Interviewer: The target is a DUF2867 domain-containing protein from an unclassified Mesorhizobium, and the binder is a minibinder of 89 residues. Both the structures and the effects discussed here are computed by a structure prediction model, and no experiment has confirmed them.

Target sequence: MTSITLTFPDPEGALAGAQFADRYALTTEGLALTAMGAAERVLARTPRWVGRLTQLRNLAVGPLGLKTGADPGAPPESRIGIFPLISQAQGKVVLGLDDWHLDFRVLVEVADLGAGRQEVAASTIVKTHNLFGRAYLAIIKPFHRMIVPAMLAQVLAK

Starting binder sequence: MKQLSTDDIKFSNGNTLTIARYIDDDKGEEYIKLYLYDEYNDIVDRESKTKMSPEKIEKFIEAVKKYRDSGGPMDAKIALELLEEFKNQ

Predicted complex (target, then binder):
């Protein structure tokens, strides 16, 4: 059984002035993942219940012109799942979006622990711009606490 | 500036103090930054980077952990008071 642990990132490198950040991590064995491979496992397949919440959000906010994720017509190399790719480096992939109510970053990191083991971590970092963004963040926090570990656990599936 | 490590220390009131260590490659000097997270992962306070010798940083981390073990809560005032004690030694 794999244990997922809550830790905390340094948020300033990804998003200066962030108001929220967390980091969930697990240890894998025998997978030899790249950071991009881990990011695809975590972010490209959304649990059905998370997908339904996203669809409801999109229907409610679409007429307001809010960004709903990466442009669906964007090349696959410019996104992972719905998340626009910002950068990739050895052991680290950064995804995110800037919007009028908040900016967010998702970091997927893979670190070699030796003996065929790796740490895979997903960090979420948010900077809100106004009361709507703060209220939105407050409403989604309990779901975020359930969603991110569930998505991170997908790293263990093919 | 290159990040060296972080220490996440959880306290009795549900807050976490995160101590992030950095090195300035140009000068070889070490710094820390502090972030105070509440039980909902909001960043409720932060301290600007503070230059400290590696030995002082280790003693500061040990002192914070000793305070945690005493059962005390952590807030922005207590974190700053502890930091100021070690800056001045």
């Amino acid at each position: 059984m794999t244990s997922i642990t809550l830790t905390f990132p340094d948020p300033e490198g990804a998003l200066a002035g962030a108001q929220f950040a967390d980091r969930y991590a697990l240890t894998t064995e025998g997978l030899a993942l790249t950071a991009m491979g881990a990011a695809e496992r975590v972010l490209a397949r959304t649990p059905r219940w998370v997908g339904r919440l996203t669809q409801l959000r999109n229907l409610a906010v679409g007429p307001l012109g809010l960004k709903t994720g990466a442009d669906p017509g964007a090349p696959p190399e410019s996104r992972i799942g719905i998340f626009p790719l910002i950068s990739q480096a050895q052991g680290k992939v950064v995804l995110g979006l800037d919007d009028w109510h908040l900016d967010f970053r998702v970091l997927v990191e893979v670190a070699d622990l030796g003996a065929g083991r790796q740490e895979v971590a997903a960090s979420t970092i948010v900077k809100t711009h106004n009361l709507f963004g703060r209220a939105y963040l407050a409403i989604i926090k309990p779901f975020h606490r359930m969603i991110v570990p569930a998505m991170l656990a997908q790293v263990l599936a093919k | 500036m290159k990040q060296l490590s972080t220490d996440d220390i959880k306290f009795s009131n549900g807050n976490t103090l995160t101590i992030a260590r950095y090195i300035d490659d140009d000068k070889g000097e070490e710094y820390i930054k502090l972030y105070l997270y509440d039980e909902y992962n909001d960043i409720v306070d932060r301290e600007s980077k503070t230059k400290m010798s590696p030995e002082k940083i280790e003693k500061f981390i040990e002192a914070v952990k000793k305070y945690r073990d005493s059962g005390g809560p952590m807030d922005a005032k207590i974190a700053l008071e502890l930091l100021e004690e070690f800056k001045n030694q």

Interviewer: The first mutant carries Y35→F. What does Y35 do in the starting design?

Designer: Y35 sits on the binder's third strand. It packs against D10, P11 and E12 in a loop of the target, and it also hydrogen-bonds to D10. The mutation removes only the hydroxyl group and keeps the aromatic ring.

Interviewer: So a hydrogen bond is at stake. How does the mutant fare?

Designer: Predicted affinity rises sharply, and this mutant becomes the reference. F35 still packs against the target's D10, P11 and E12, but without the hydrogen bond. A likely reason is that the ring does the useful work here, and that a purely nonpolar one sits better against P11. The contacts alone don't explain why the gain is so large.

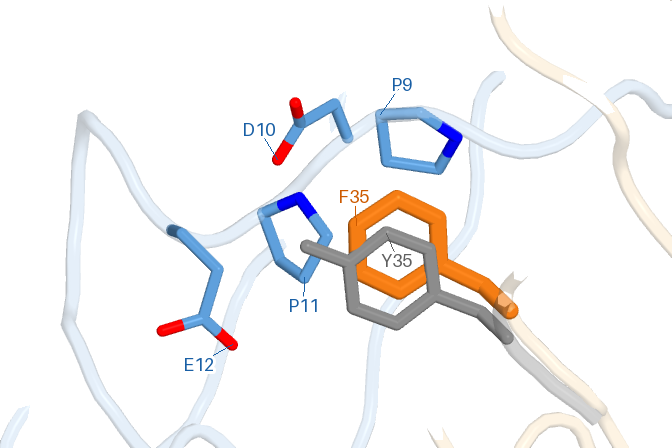
Close-up of Y35→F, with the old side chain in gray, the new one in orange, and target residues P9, D10, P11 and E12 in blue. Only one of the repeated predictions is pictured each time, with dashes for its possible hydrogen bonds; the discussion ignores those that don't recur across predictions.

Interviewer: Next is E39→D, in a binder loop. Does E39 touch the target?

Designer: Not steadily. The mutation keeps the negative charge and shortens the side chain by one carbon.

Interviewer: Does the shorter acid change anything?

Designer: Predicted affinity holds level, so the reference stays as it is. D39 makes only slight contact with the target's R145. Opposite charges could attract there, but so marginal a contact probably adds little.

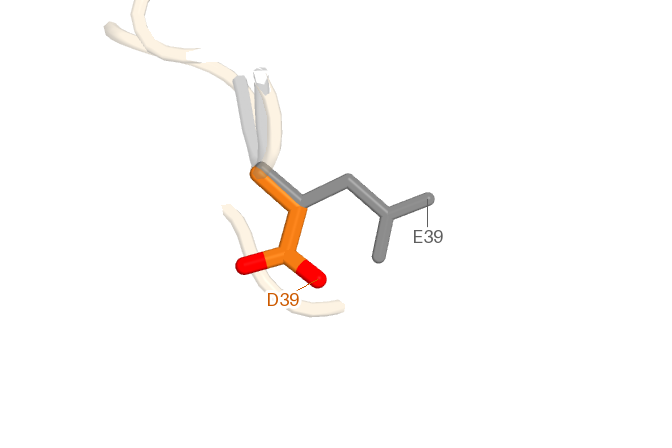
Close-up of E39→D, with the old side chain in gray and the new one in orange, and no target residue close enough to be drawn.

Interviewer: The next mutant returns to position 35 with F35→N. What is being given up?

Designer: The aromatic ring that packs against the target's D10, P11 and E12. Asparagine is smaller and polar, so this tests whether the position needs the ring at all.

Interviewer: And does it?

Designer: The prediction says so: affinity falls sharply, and F35 stays in the reference. N35 only grazes the target's D10 and P11, and its contact with E12 is gone. The small polar side chain probably can't replace the surface that the ring covers.

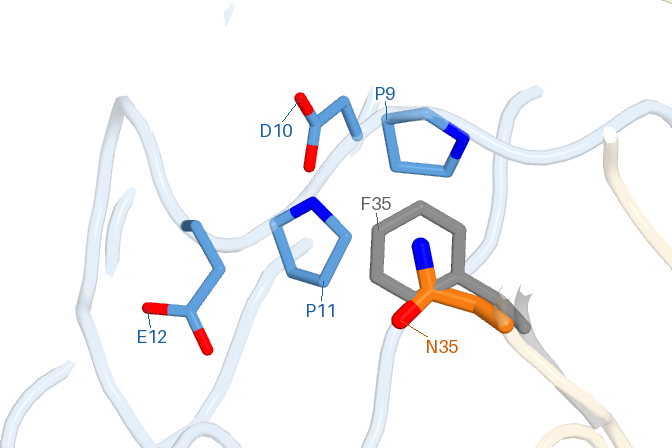
Close-up of F35→N, with the old side chain in gray, the new one in orange, and target residues P9, D10, P11 and E12 in blue.

Interviewer: Now a double mutant, T6→I/D8→N, on the binder's first strand. What do the two old residues do?

Designer: T6 has no steady contact with the target. D8 packs against the target's T7 and F8. One mutation swaps a small polar side chain for a larger nonpolar one, and the other removes a negative charge while keeping nearly the same size.

Interviewer: What comes of the pair?

Designer: A plain rise in predicted affinity, and both mutations enter the reference. I6 now packs against the target's P9. N8 keeps its packing on T7 and F8, and its side chain hydrogen-bonds to the backbone of F8. The new nonpolar contact and the uncharged polar side chain may both help, but the two were changed together, so neither can be given the credit.

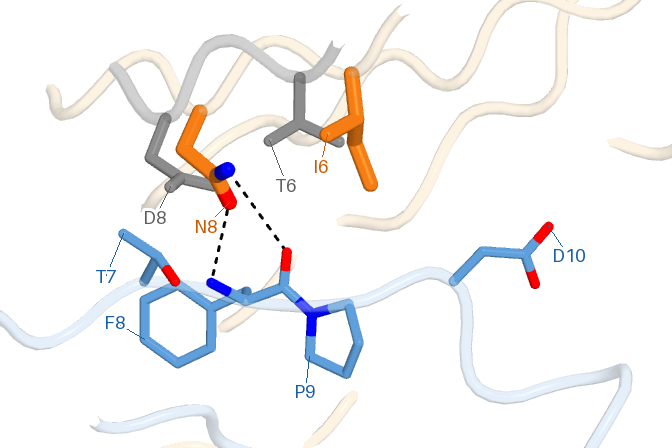
Close-up of T6→I/D8→N, with the old side chains in gray, the new ones in orange, and target residues T7, F8, P9 and D10 in blue.

Interviewer: The next mutant has N41→G, in a binder loop. N41 looks busy.

Designer: It is. It packs against the target's F8, F20 and D22, hydrogen-bonds to D22, and pairs backbone to backbone with A21. Glycine has no side chain, so only the backbone pairing could survive.

Interviewer: Is losing all that costly?

Designer: Surprisingly, no. Predicted affinity is about the same, and N41 stays in the reference. G41 keeps the backbone pairing with the target's A21. Elsewhere on the binder, T18 gains a hydrogen bond to the backbone of F8, Y37 packs against P9, and Y40 packs against R145. Those gains may offset the lost side chain.

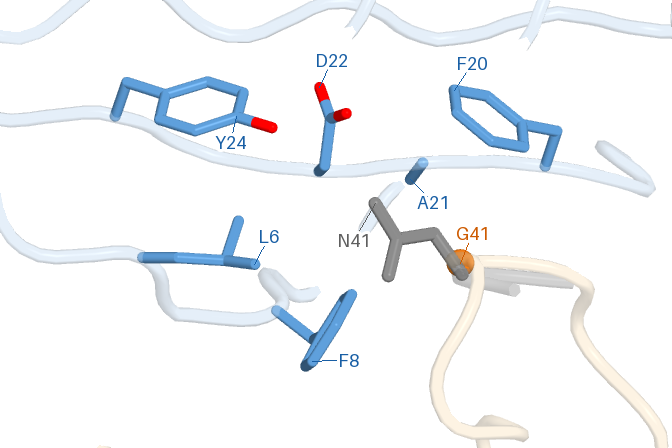
Close-up of N41→G, with the old side chain in gray, the new one in orange, and target residues L6, F8, F20, A21, D22 and Y24 in blue.

Interviewer: Then Y37→L, on the same strand as F35. What does Y37 contribute?

Designer: Its ring packs against the target's F8 and A21, and its side chain hydrogen-bonds to the backbone of P9. Leucine is nonpolar too, but it has no ring and no hydroxyl.

Interviewer: Is being nonpolar enough?

Designer: It doesn't appear to be. Predicted affinity falls sharply, and the reference keeps Y37. The model no longer places the binder on the target with confidence, so there are no new contacts to interpret. Leucine can't make the hydrogen bond or offer an aromatic face, and either loss could matter.

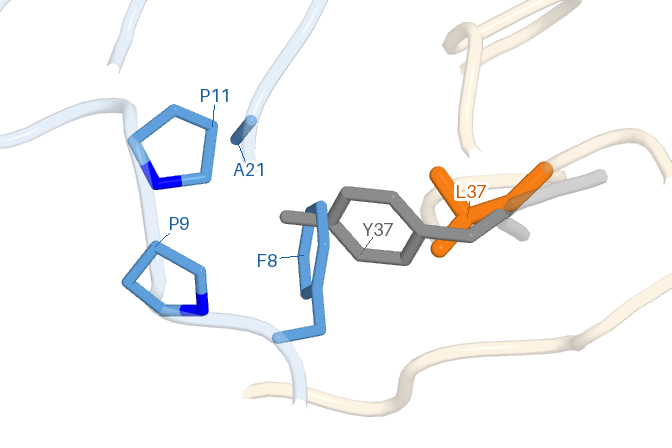
Close-up of Y37→L, with the old side chain in gray, the new one in orange, and target residues F8, P9, P11 and A21 in blue.

Interviewer: E39→D comes round again, this time with I6 and N8 in the reference. Is E39 any closer to the target now?

Designer: No, it still has no steady contact. The question is whether the changed first strand makes the shorter acid matter.

Interviewer: Does it?

Designer: Predicted affinity doesn't move, and E39 stays. The backbone of D39 now hydrogen-bonds to the target's R145. Since that bond comes from the backbone, the new side chain isn't making it directly, and it brings no visible benefit.

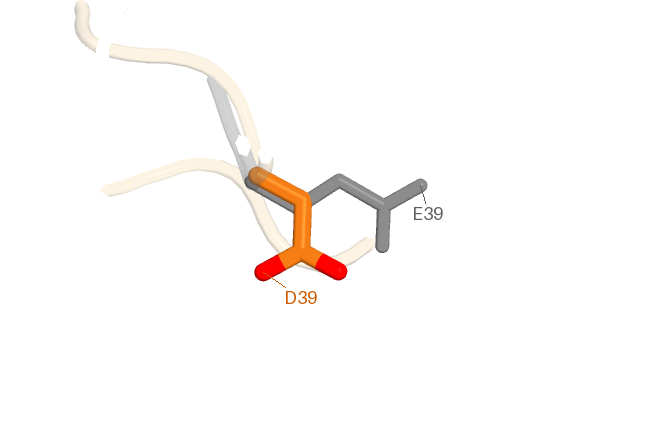
Close-up of E39→D in the updated reference, with the old side chain in gray and the new one in orange, and no target residue close enough to be drawn.

Interviewer: Q3→E is next, near the start of the first strand. What is Q3 near?

Designer: It just reaches the target's D10. The mutation puts a negative charge where there was a neutral side chain, facing a residue that is itself negative.

Interviewer: Does the charge hurt?

Designer: Not noticeably. Predicted affinity is unchanged, and Q3 remains in the reference. E3 has no steady contact with the target. Like charges repel, which may be why it loses touch with D10, but the original contact was too slight to be missed.

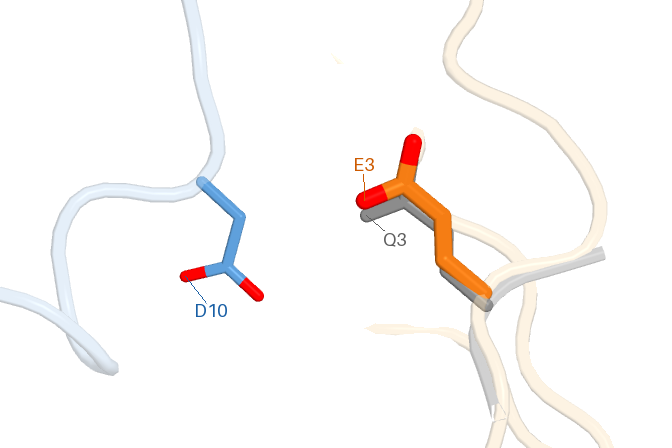
Close-up of Q3→E, with the old side chain in gray, the new one in orange, and target residue D10 in blue.

Interviewer: What about K51→L, in a binder loop?

Designer: K51 has no steady contact with the target. The mutation trades a positive charge for a nonpolar side chain.

Interviewer: And the result?

Designer: Predicted affinity stays where it was, and so does the reference. L51 doesn't touch the target either, which probably explains the lack of effect.

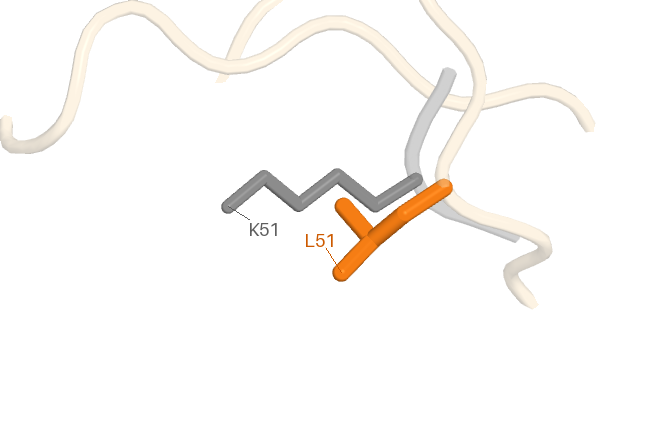
Close-up of K51→L, with the old side chain in gray and the new one in orange, and no target residue close enough to be drawn.

Interviewer: S48→T is in a loop as well. Is it any nearer?

Designer: No, S48 makes no steady contact. Threonine keeps the hydroxyl and adds a methyl group.

Interviewer: Does the extra methyl find anything?

Designer: Nothing on the target. There is no real change in predicted affinity, and S48 is kept. The position seems to lie outside the interface.

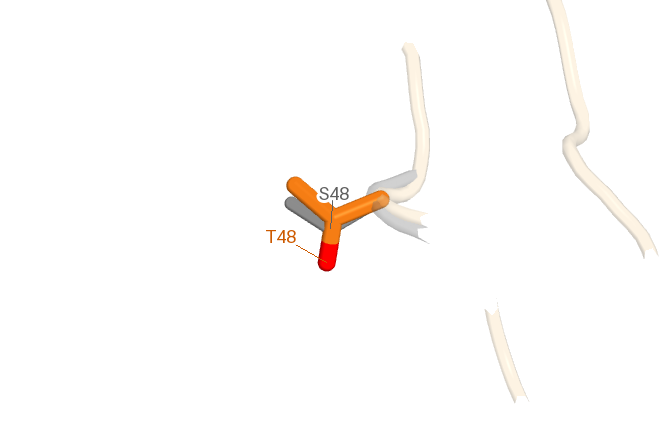
Close-up of S48→T, with the old side chain in gray and the new one in orange, and no target residue close enough to be drawn.

Interviewer: D42→G sits right beside N41. What does D42 do?

Designer: It forms a salt bridge with K141, which lies in a helix of the target. Glycine removes the charge along with the side chain.

Interviewer: Its neighbor tolerated glycine. Does D42?

Designer: Less well. Predicted affinity falls, though not drastically, and D42 stays in the reference. G42 only brushes the target's Q19 and F20, and the salt bridge is gone. Losing that charge pairing is the likely cause.

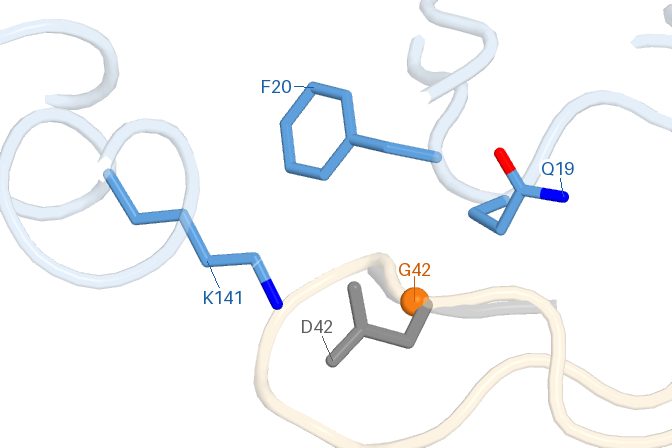
Close-up of D42→G, with the old side chain in gray, the new one in orange, and target residues Q19, F20 and K141 in blue.

Interviewer: Now L80→K, on the binder's second helix. Is that part of the interface?

Designer: L80 has no steady contact with the target. The mutation replaces a nonpolar side chain with a positively charged one.

Interviewer: Does the new charge reach anything?

Designer: No. K80 makes no steady contact either, predicted affinity is flat, and L80 stays. Distance from the target is the simplest explanation.

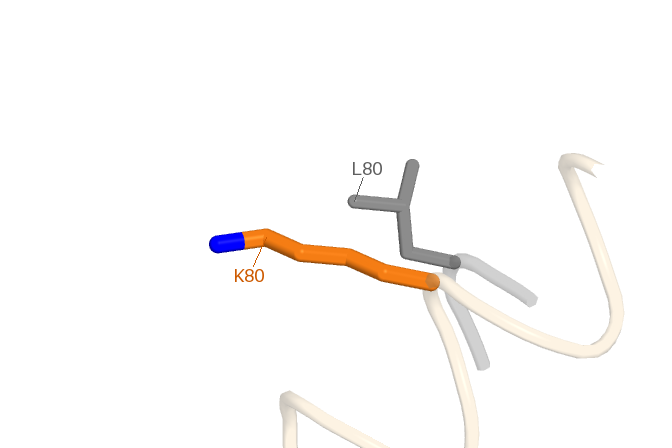
Close-up of L80→K, with the old side chain in gray and the new one in orange, and no target residue close enough to be drawn.

Interviewer: K33→R keeps a positive charge. What is K33 paired with?

Designer: With the target's D10, through a salt bridge. K33 is on the third strand, the same one as F35 and Y37. Arginine is bulkier but carries the same charge.

Interviewer: Is one better than the other?

Designer: The model sees little between them. Predicted affinity is about equal, and K33 stays in the reference. R33 keeps the salt bridge with D10, and the binder's A20 now packs against D10 as well. The shared positive charge is probably what counts.

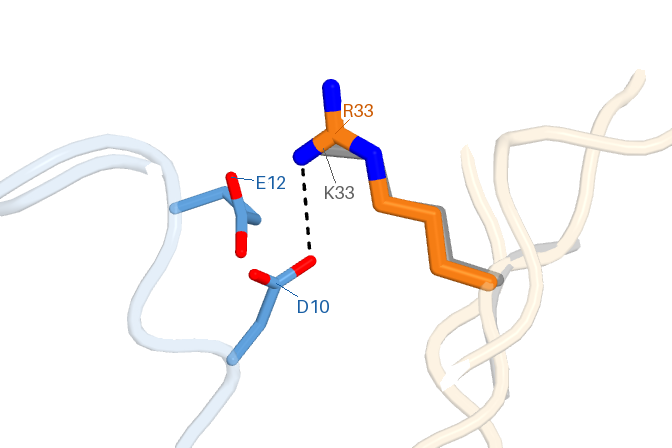
Close-up of K33→R, with the old side chain in gray, the new one in orange, and target residues D10 and E12 in blue.

Interviewer: Another double mutant follows, I6→L/T18→P. What do those residues touch?

Designer: I6 packs against the target's P9. T18, on the binder's second strand, makes light contact with F8 and P9. Leucine is close to isoleucine in size and polarity, while proline is a bigger departure because its ring restricts the backbone.

Interviewer: How does the pair do?

Designer: Predicted affinity falls sharply, and both old residues are kept. Yet L6 still packs against the target's P9, and P18 packs against F8, so the contacts don't explain the drop. Proline fits poorly within a strand and may disturb the binder's own fold, but the mutations weren't tried separately.

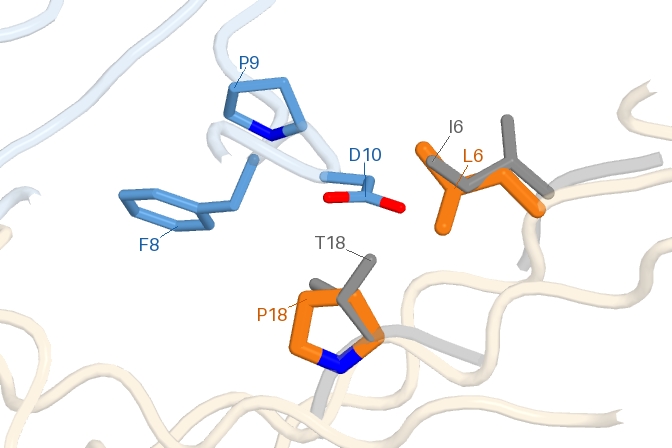
Close-up of I6→L/T18→P, with the old side chains in gray, the new ones in orange, and target residues F8, P9 and D10 in blue.

Interviewer: N8→F puts a large aromatic residue on the first strand. What does N8 hold in the reference?

Designer: It packs against the target's T7 and F8, and its side chain hydrogen-bonds to the backbone of F8. Phenylalanine could pack there but can't make that bond.

Interviewer: Does more aromatic surface pay off?

Designer: Not here. Predicted affinity falls sharply, and N8 stays. The new side chain still packs against T7 and F8, and the binder's T18 now packs against F8 too. But I6 loses P9, and F35 loses its packing on D10. The bulkier ring probably displaces its neighbors as well as giving up the hydrogen bond.

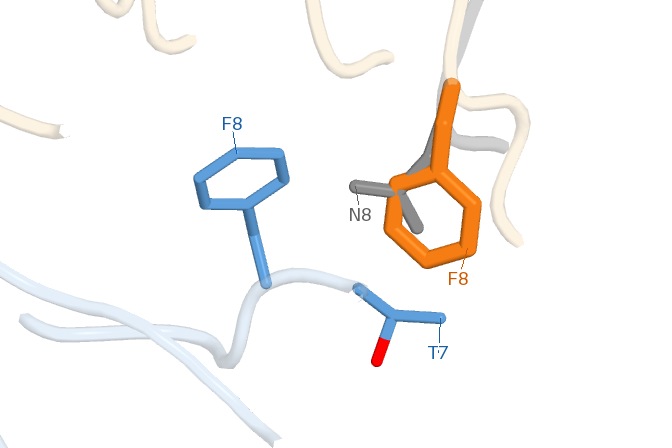
Close-up of N8→F, with the old side chain in gray, the new one in orange, and target residues T7 and F8 in blue.

Interviewer: Which design is best overall?

Designer: The one carrying T6→I, D8→N and Y35→F. Its predicted affinity is far above that of the starting design, and the model places it on the target with confidence.

Final binder sequence: MKQLSIDNIKFSNGNTLTIARYIDDDKGEEYIKLFLYDEYNDIVDRESKTKMSPEKIEKFIEAVKKYRDSGGPMDAKIALELLEEFKNQ

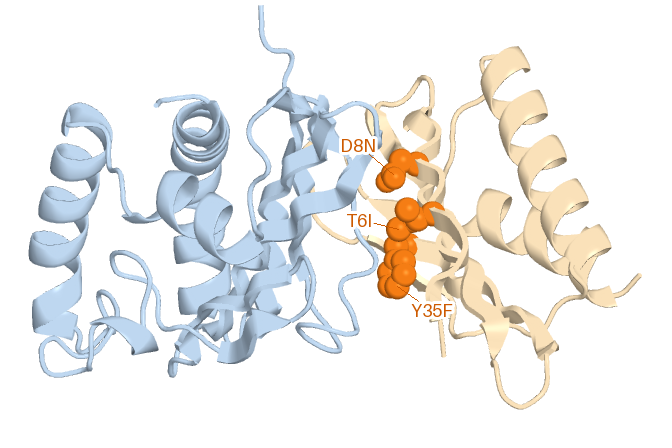
The whole final complex, with the target in pale blue, the binder in pale orange, and the side chains that differ from the start shown as orange spheres.

Interviewer: What, then, does this target want from a binder?

Designer: The predictions favor aromatic side chains at two positions on the third strand. At 35, phenylalanine does far better than tyrosine or asparagine against the target's D10, P11 and E12. At 37, tyrosine is strongly preferred to leucine, next to F8, P9 and A21.

Interviewer: And the charged and polar positions?

Designer: An acid at 42 is favored, to pair with the target's K141. A positive charge at 33 suits D10, and lysine and arginine serve about equally. At 8, asparagine is far better than phenylalanine. Its advantage over aspartate is less certain, because that change came together with I6, which packs against P9. R46 pairs with E12, and I43 packs against P11, A18, Q19 and F20, but neither was varied, so their importance is only inferred.

Interviewer: What should a designer avoid?

Designer: The predictions speak against a small polar residue at 35, a large ring at 8, and the loss of the acid at 42. Proline at 18 is suspect, though it was tried only alongside I6→L. Position 41 seems tolerant, since glycine there keeps the backbone pairing with A21. The changes tried at 3, 39, 48, 51 and 80 make little difference, so the better places to work are those facing the target's loop from F8 to E12 and the strand around F20.